Researcher: The target is a DUF86 domain-containing protein from Archaeoglobales.

Target sequence: MRESIKLYQHSERLKSEIMIGVRLVKALESLRDEEFDGGSKIVSEFFSALNVEVGIAYNSTKDERFREVYEIFSDVDPVEIDSTMEKLRRAMIIIANCALDAYEDLQRAGLFK

Starting antibody Fv, each chain numbered sequentially: VH: QVQLVETGGGLVQPGGSLRLSCEASEITLSDYSMTWVRQAPGKGLEWVSLIRRRGSIHLSDSLKGRFTVSRDNSKNTMNLEMNSLRAGDTAVYYCARTEPLLMDAMDVWGQGTTVTVSS VL: AIQLTQSPSSLSASVGDRVTITCQATHDVLSELNWYQQKPGKAPKLLIYDFNKLHTGVPSRFSGSGFGTTFTFTISSLQPEDIATYFCHQAWSFPQIFGPGTKVEIK

Backbone model:
Amino acid sequence: MRESIKLYQHSERLKSEIMIGVRLVKALESLRDEEFDGGSKIVSEFFSALNVEVGIAYNSTKDERFREVYEIFSDVDPVEIDSTMEKLRRAMIIIANCALDAYEDLQRAGLFK
Amino acid sequence: QVQLVETGGGLVQPGGSLRLSCEASEITLSDYSMTWVRQAPGKGLEWVSLIRRRGSIHLSDSLKGRFTVSRDNSKNTMNLEMNSLRAGDTAVYYCARTEPLLMDAMDVWGQGTTVTVSS
Amino acid sequence: AIQLTQSPSSLSASVGDRVTITCQATHDVLSELNWYQQKPGKAPKLLIYDFNKLHTGVPSRFSGSGFGTTFTFTISSLQPEDIATYFCHQAWSFPQIFGPGTKVEIK
């Protein structure tokens, strides 16, 4: 029960944070020249912070899927827009599966109707 | 005010080639992502390709090897080169501006150019 | 590749009716689901982007809802000028895909 609640909470939080990353990368793509260069540095700091949150989720749950996501985000270069978006897509698939597993466990326990 | 105009459509035999162009007014195409979409007679919309502002290209899996998309910044045009054409490529071809901040929605569309592949 | 279905494939309704169209994806597309209107002989027109955001100039009777794999498009009060085919479109994953369309007619 508590383990499923932790998995659910971290997974749902990370889904939201990844969606923020998607919006930031879309915004970065719209920038040009010096603004793109400055924007890419800001987006790089977002991914650094996101990966701290992934590490927290791993340490809290010990679910190896969070270690996999941590590795996906360990080498993000936001200048490479398509590669960065693919990493976000891959991570979202993993996190959504974590959220689904937790949701189903909590649903069996009668917590969701 | 923003207008996209497709040209280059026509009648072609199977195995033939055509080059479509999308010309823009009031905007610089190199500032935007651009999409080709096609629609066979009486059918739905089919995504063909996207060229990103920064130059990366995505193409429908079934069209790889036959179609090529490119941009000519000096003419403010996007082009679709179509080779080894088949009857199934008969369609109206639209170009569209793709807005990343609108989650790749296509907010400006051309009027379309018709490609007919028949013997 | 992600597949989209739409239901119903066609419908007839009276002026003033509430119309609902559902788009279903085989995989999660998050919020990257857009809706287009196409009138006969015309190019498509963007109505709704990012699942529930109204594009500039689109009447407020149009709305979108959903998230992930199931999305709903609603016309709150059908008007004669809304006779068209409506398409959903996912842009989350390549290749991008359109739904097969829903034809809306007036009784």

Modeller: Every structure and binding outcome here is computed, not measured.

Researcher: Suppose the first trial introduces heavy-chain p.Arg53Trp/p.Pro100Trp/p.Met103Tyr. What happens to predicted binding?

Modeller: It probably weakens greatly. Originally, Arg53 in CDR-H2 hydrogen-bonds to the target's backbone at Glu29 and Leu31. In CDR-H3, Pro100 and Met103 rest against target Lys26, with Pro100 also meeting Glu29. The variant cannot be placed reliably. Three aromatics may crowd the interface, but none can be blamed individually.

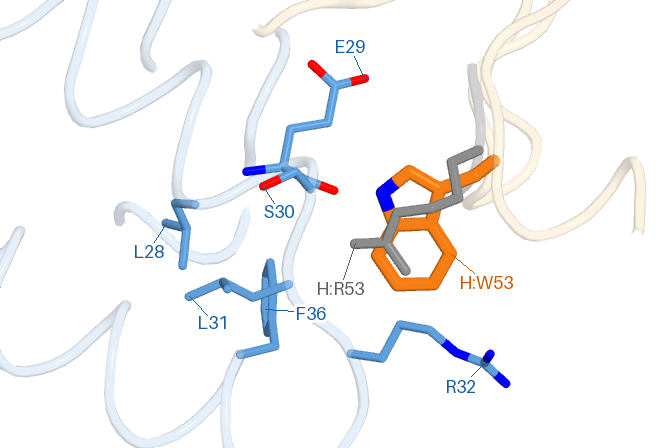
Heavy-chain p.Arg53Trp overlaid on the parent's pose near target Glu29, Leu31 and Arg32, with the old side chain gray, the new orange and target residues blue. Throughout, dashed lines are the polar contacts of just the one model drawn; the description keeps to bonds found in a majority of the models.

Researcher: Would the model bind better or worse after light-chain p.Glu32Met?

Modeller: Much better, by prediction, so this becomes the parent. Glu32 in CDR-L1 forms a salt bridge with target Lys26, whereas methionine only grazes Lys26 and Val22, and some light-chain packing elsewhere disappears. The contacts don't explain the gain. Perhaps, with heavy-chain Asp104 already pairing with Lys26, a second acid costs more to bury than it returns.

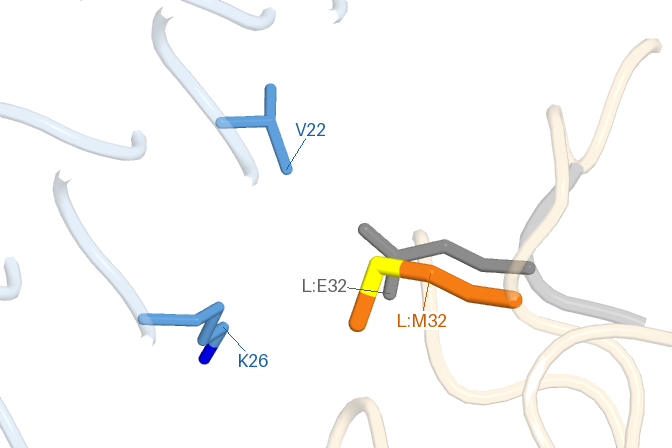
Light-chain p.Glu32Met beside target Val22 and Lys26.

Researcher: Is heavy-chain p.Pro100Lys/p.Leu101Ile with light-chain p.Lys53Arg predicted to be a stronger binder?

Modeller: No, a far weaker one. In the parent, Pro100 and Leu101 cover the target helix at Lys26, Ala27, Glu29 and Ser30, while Lys53 in CDR-L2 lies near target Arg23. No dependable pose emerges afterward. Lysine beside target Lys26 could be repelled, though the swaps aren't separated.

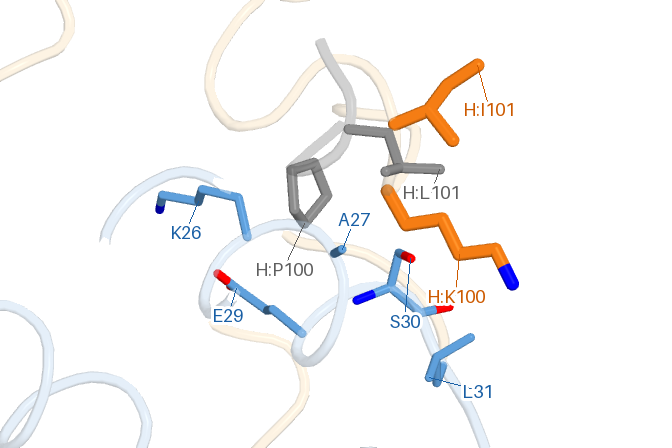
Heavy-chain p.Pro100Lys/p.Leu101Ile overlaid on the parent's pose by target Lys26, Ala27, Glu29 and Ser30.

Researcher: Would heavy-chain p.Arg54His be preferred over the parent?

Modeller: No, neither is predicted to bind better. Arg54 in CDR-H2 leans on target Phe36, while histidine just brushes Glu29 and Ile81. The Phe36 contact seems dispensable.

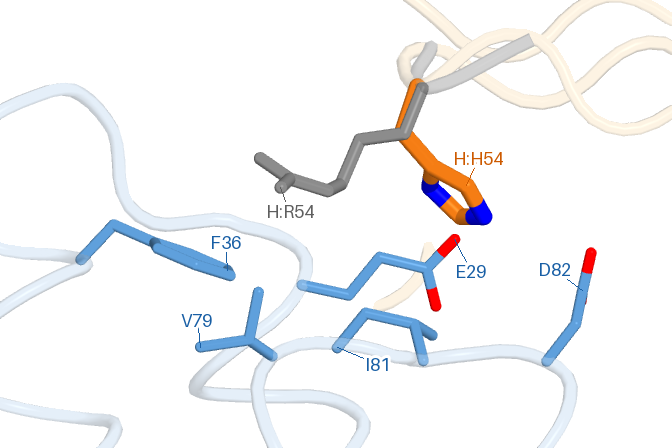
Heavy-chain p.Arg54His with target Glu29, Phe36 and Ile81.

Researcher: Suppose heavy-chain p.Ser56Met is introduced. What happens?

Modeller: Predicted binding weakens. This CDR-H2 serine hydrogen-bonds to target Asp82, and methionine merely lies against it. A long, greasy side chain may be a poor neighbour for that carboxylate.

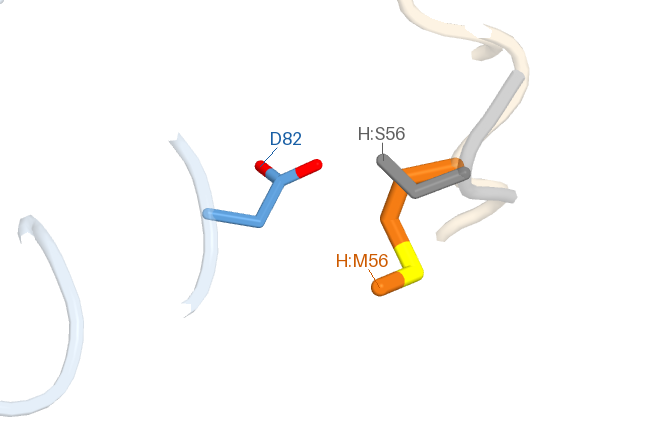
Heavy-chain p.Ser56Met beside target Asp82.

Researcher: Better or worse after heavy-chain p.Pro100Thr?

Modeller: Far worse, the prediction says. Proline sits against target Lys26 and Glu29. Threonine keeps the Glu29 contact and adds a hydrogen bond to the Lys26 backbone, so contacts alone don't explain the drop. I infer that proline's ring holds CDR-H3 in a shape that fits the helix.

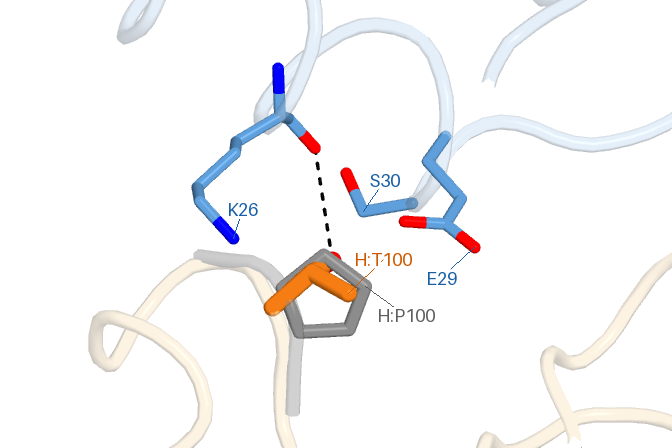
Heavy-chain p.Pro100Thr with target Lys26, Glu29 and Ser30.

Researcher: Is heavy-chain p.Arg52Leu a stronger binder in the model?

Modeller: Yes, it is predicted stronger and becomes the parent. Arg52 in CDR-H2 bridges to target Glu29 and Asp82 but sits near the positive Lys26. Leucine gives up both attraction and repulsion and packs against Asp82, where heavy-chain Ser56 trades its hydrogen bond for packing. Heavy-chain Pro100 reaches target Ser30, and light-chain Trp92 regains target Met92. That closer fit may outweigh the lost bonds.

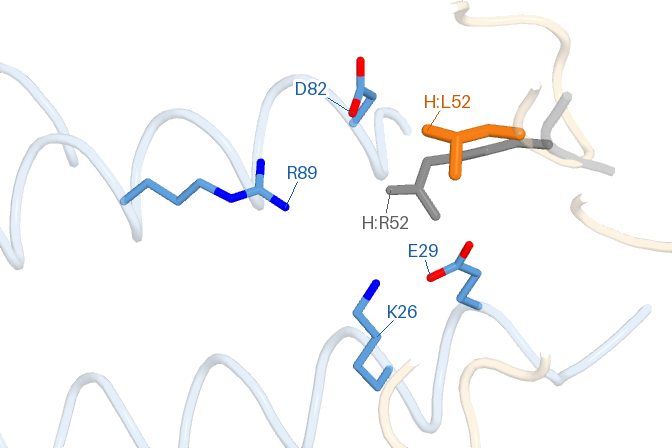
Heavy-chain p.Arg52Leu among target Lys26, Glu29, Asp82 and Arg89.

Researcher: Would heavy-chain p.Pro100Trp alone be preferred?

Modeller: No, the parent is expected to bind far better. Proline nestles against target Lys26, Glu29 and Ser30, while tryptophan leaves the pose uncertain. It probably overfills the space as well as removing proline's constraint.

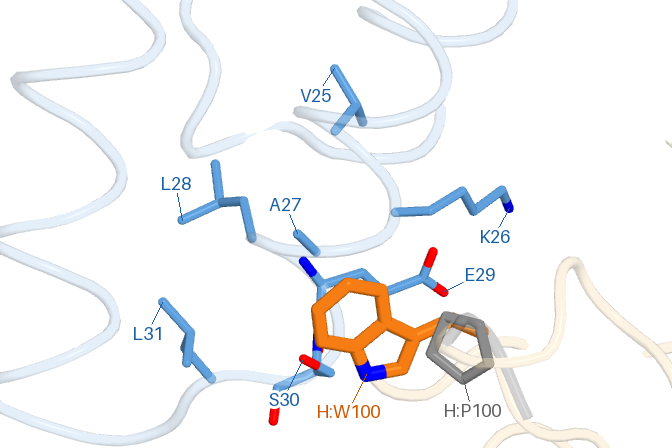
Heavy-chain p.Pro100Trp overlaid on the parent's pose against target Lys26, Glu29 and Ser30.

Researcher: Suppose we introduce heavy-chain p.Ser33Val/p.Leu52Arg/p.Ser56Glu. What follows?

Modeller: Binding likely improves, and all three carry forward. Valine in CDR-H1 skims target Glu29, as serine does in the parent. Arg52 recovers its salt bridges to target Glu29 and Asp82, despite nearby Lys26 and Arg89. Glu56 keeps serine's packing against Asp82 but approaches the target's like-charged Glu80. No single swap earns the credit, and since removing Arg52 helped earlier, its value may depend on its neighbours.

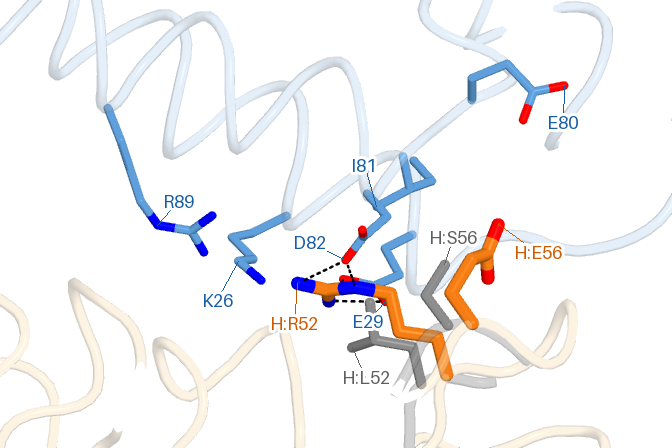
Heavy-chain p.Leu52Arg/p.Ser56Glu near target Glu29, Glu80 and Asp82.

Researcher: Better or worse after heavy-chain p.Pro100Ile/p.Asp104Glu with light-chain p.Phe94Met?

Modeller: Much worse, as modelled. Ile100 still meets target Lys26 and Glu29, and Glu104 preserves the Lys26 salt bridge. In CDR-L3, Met94 only grazes target Arg89, which phenylalanine packs against. Losing proline is a plausible cause given the earlier single swaps, but isn't isolated here.

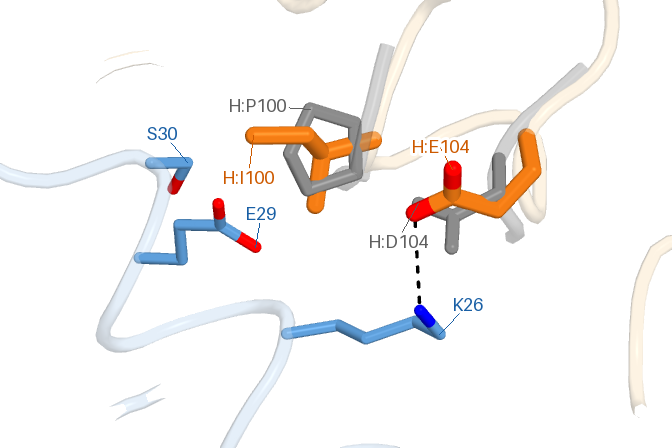
Heavy-chain p.Pro100Ile/p.Asp104Glu by target Lys26, Glu29 and Ser30.

Researcher: Is heavy-chain p.Tyr32His with light-chain p.Ser31Thr/p.Asn52Ser predicted to be stronger?

Modeller: No, it should bind about as well, so the parent stays. Thr31 in CDR-L1 keeps serine's hydrogen bond to target Arg23, as suits another small hydroxyl side chain. The other positions, in CDR-H1 and CDR-L2, make no lasting target contact before or after.

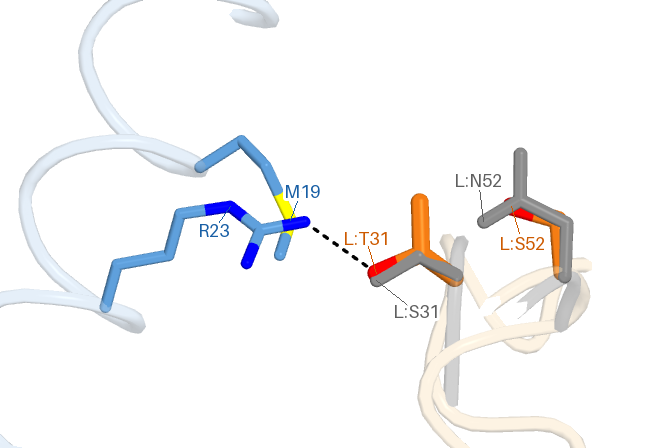
Light-chain p.Ser31Thr/p.Asn52Ser near target Met19 and Arg23.

Researcher: Would light-chain p.Ser31Glu be preferred?

Modeller: No, predicted binding is similar. The hydrogen bond to target Arg23 becomes a salt bridge. Light-chain Asp50 already pairs with that arginine, so another acid may add little.

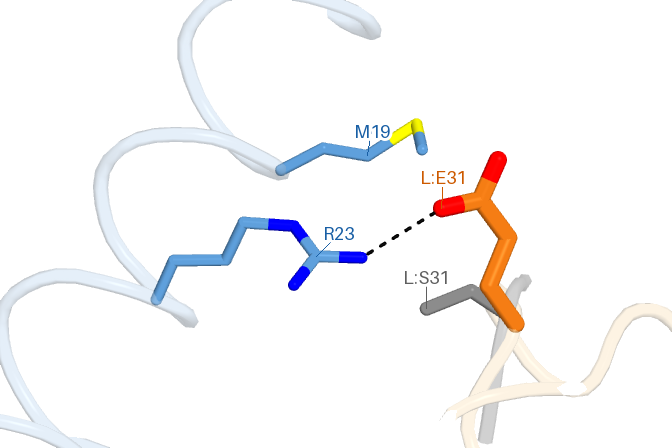
Light-chain p.Ser31Glu with target Met19 and Arg23.

Researcher: Suppose light-chain p.Phe94Pro is introduced. What happens?

Modeller: Binding probably weakens. Both residues contact target Arg89, so the explanation is uncertain. Proline offers less surface to the arginine and may reshape CDR-L3.

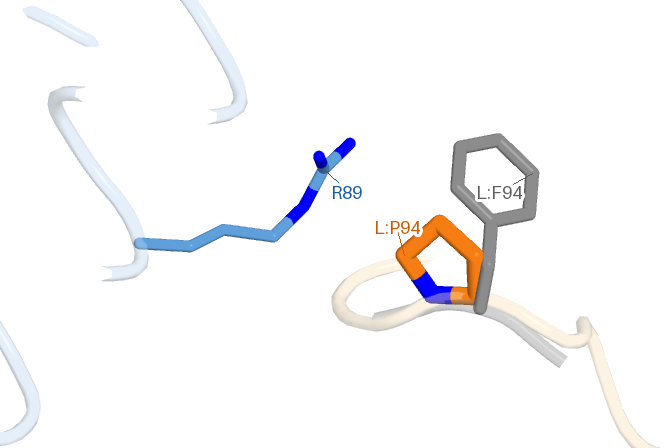
Light-chain p.Phe94Pro beside target Arg89.

Researcher: Better or worse after heavy-chain p.Arg53Gly with light-chain p.Asp50Glu/p.Phe94Leu?

Modeller: Far worse, by prediction. Gly53 loses the hydrogen bonds to the target backbone at Glu29 and Leu31, and the packing against Arg32. Leu94 lets go of target Arg89. Glu50 retains the salt bridge to target Arg23, but light-chain Ser31 loses its bond there. These losses may add up.

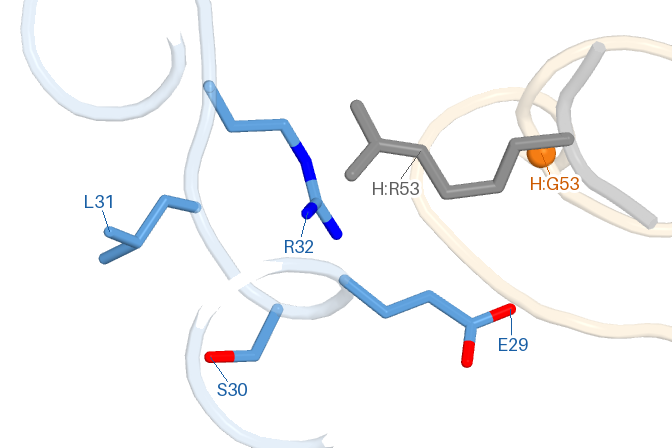
Heavy-chain p.Arg53Gly near target Glu29, Leu31 and Arg32.

Researcher: Is heavy-chain p.Arg53Tyr with light-chain p.Ser93Glu/p.Phe94Trp a stronger binder in the model?

Modeller: No, it is predicted weaker. Tyr53 still rests on target Arg32 but lacks arginine's backbone hydrogen bonds. Glu93, like serine, hardly reaches target Arg89, and Trp94 makes less contact there than phenylalanine. The swap at either 53 or 94 could be responsible.

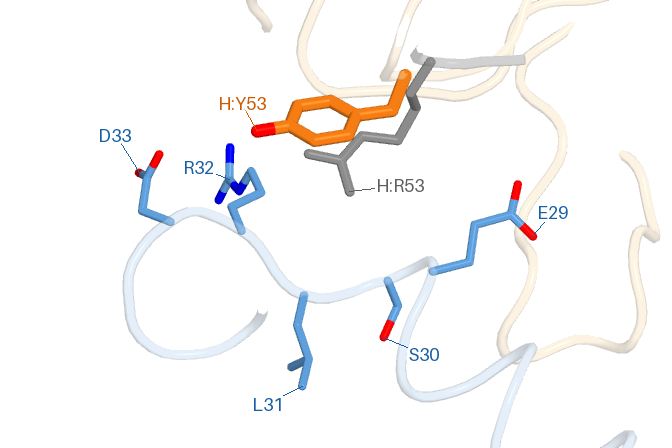
Heavy-chain p.Arg53Tyr near target Glu29, Leu31 and Arg32.

Researcher: Which design is best overall?

Modeller: The one combining light-chain p.Glu32Met with heavy-chain p.Ser33Val/p.Ser56Glu, with Arg52 restored. It has a confidently modelled interface and is predicted to bind far better than the start.

Its sequence: VH: QVQLVETGGGLVQPGGSLRLSCEASEITLSDYVMTWVRQAPGKGLEWVSLIRRRGEIHLSDSLKGRFTVSRDNSKNTMNLEMNSLRAGDTAVYYCARTEPLLMDAMDVWGQGTTVTVSS VL: AIQLTQSPSSLSASVGDRVTITCQATHDVLSMLNWYQQKPGKAPKLLIYDFNKLHTGVPSRFSGSGFGTTFTFTISSLQPEDIATYFCHQAWSFPQIFGPGTKVEIK

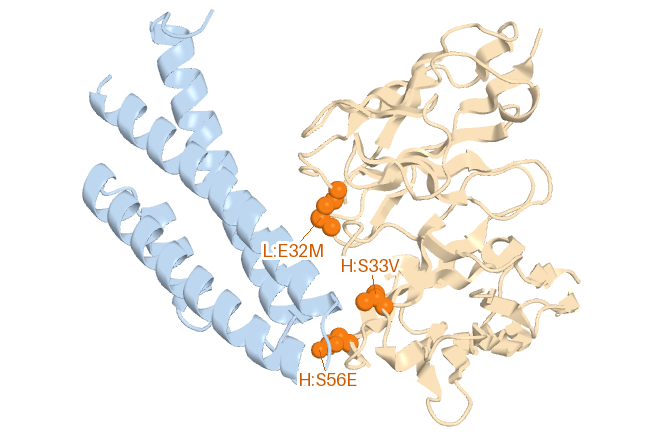
The whole final complex, with the target pale blue, the binder pale orange and side chains that differ from the start as orange spheres.

Researcher: What does this target want from a binder?

Modeller: The predictions favor proline at heavy-chain 100, against the target's Lys26 and Glu29, with Leu101 and Met103 packing alongside. They favor methionine over glutamate at light-chain 32, leaving heavy-chain Asp104 to pair with Lys26.

Heavy-chain Arg53 seems worth keeping for its bonds to the target backbone, although it never changes alone. Target Glu29 and Asp82 pair with heavy-chain Arg52 in the best design, where Val33 and Glu56 accompany it. Light-chain Trp92 and Phe94 supply aromatic packing around target Arg89, while target Arg23 takes light-chain Asp50 and a polar partner at light-chain 31.

The predictions argue against replacing heavy-chain Pro100, putting methionine at heavy-chain 56 or proline at light-chain 94, and assuming that an extra salt bridge or hydrogen bond will help.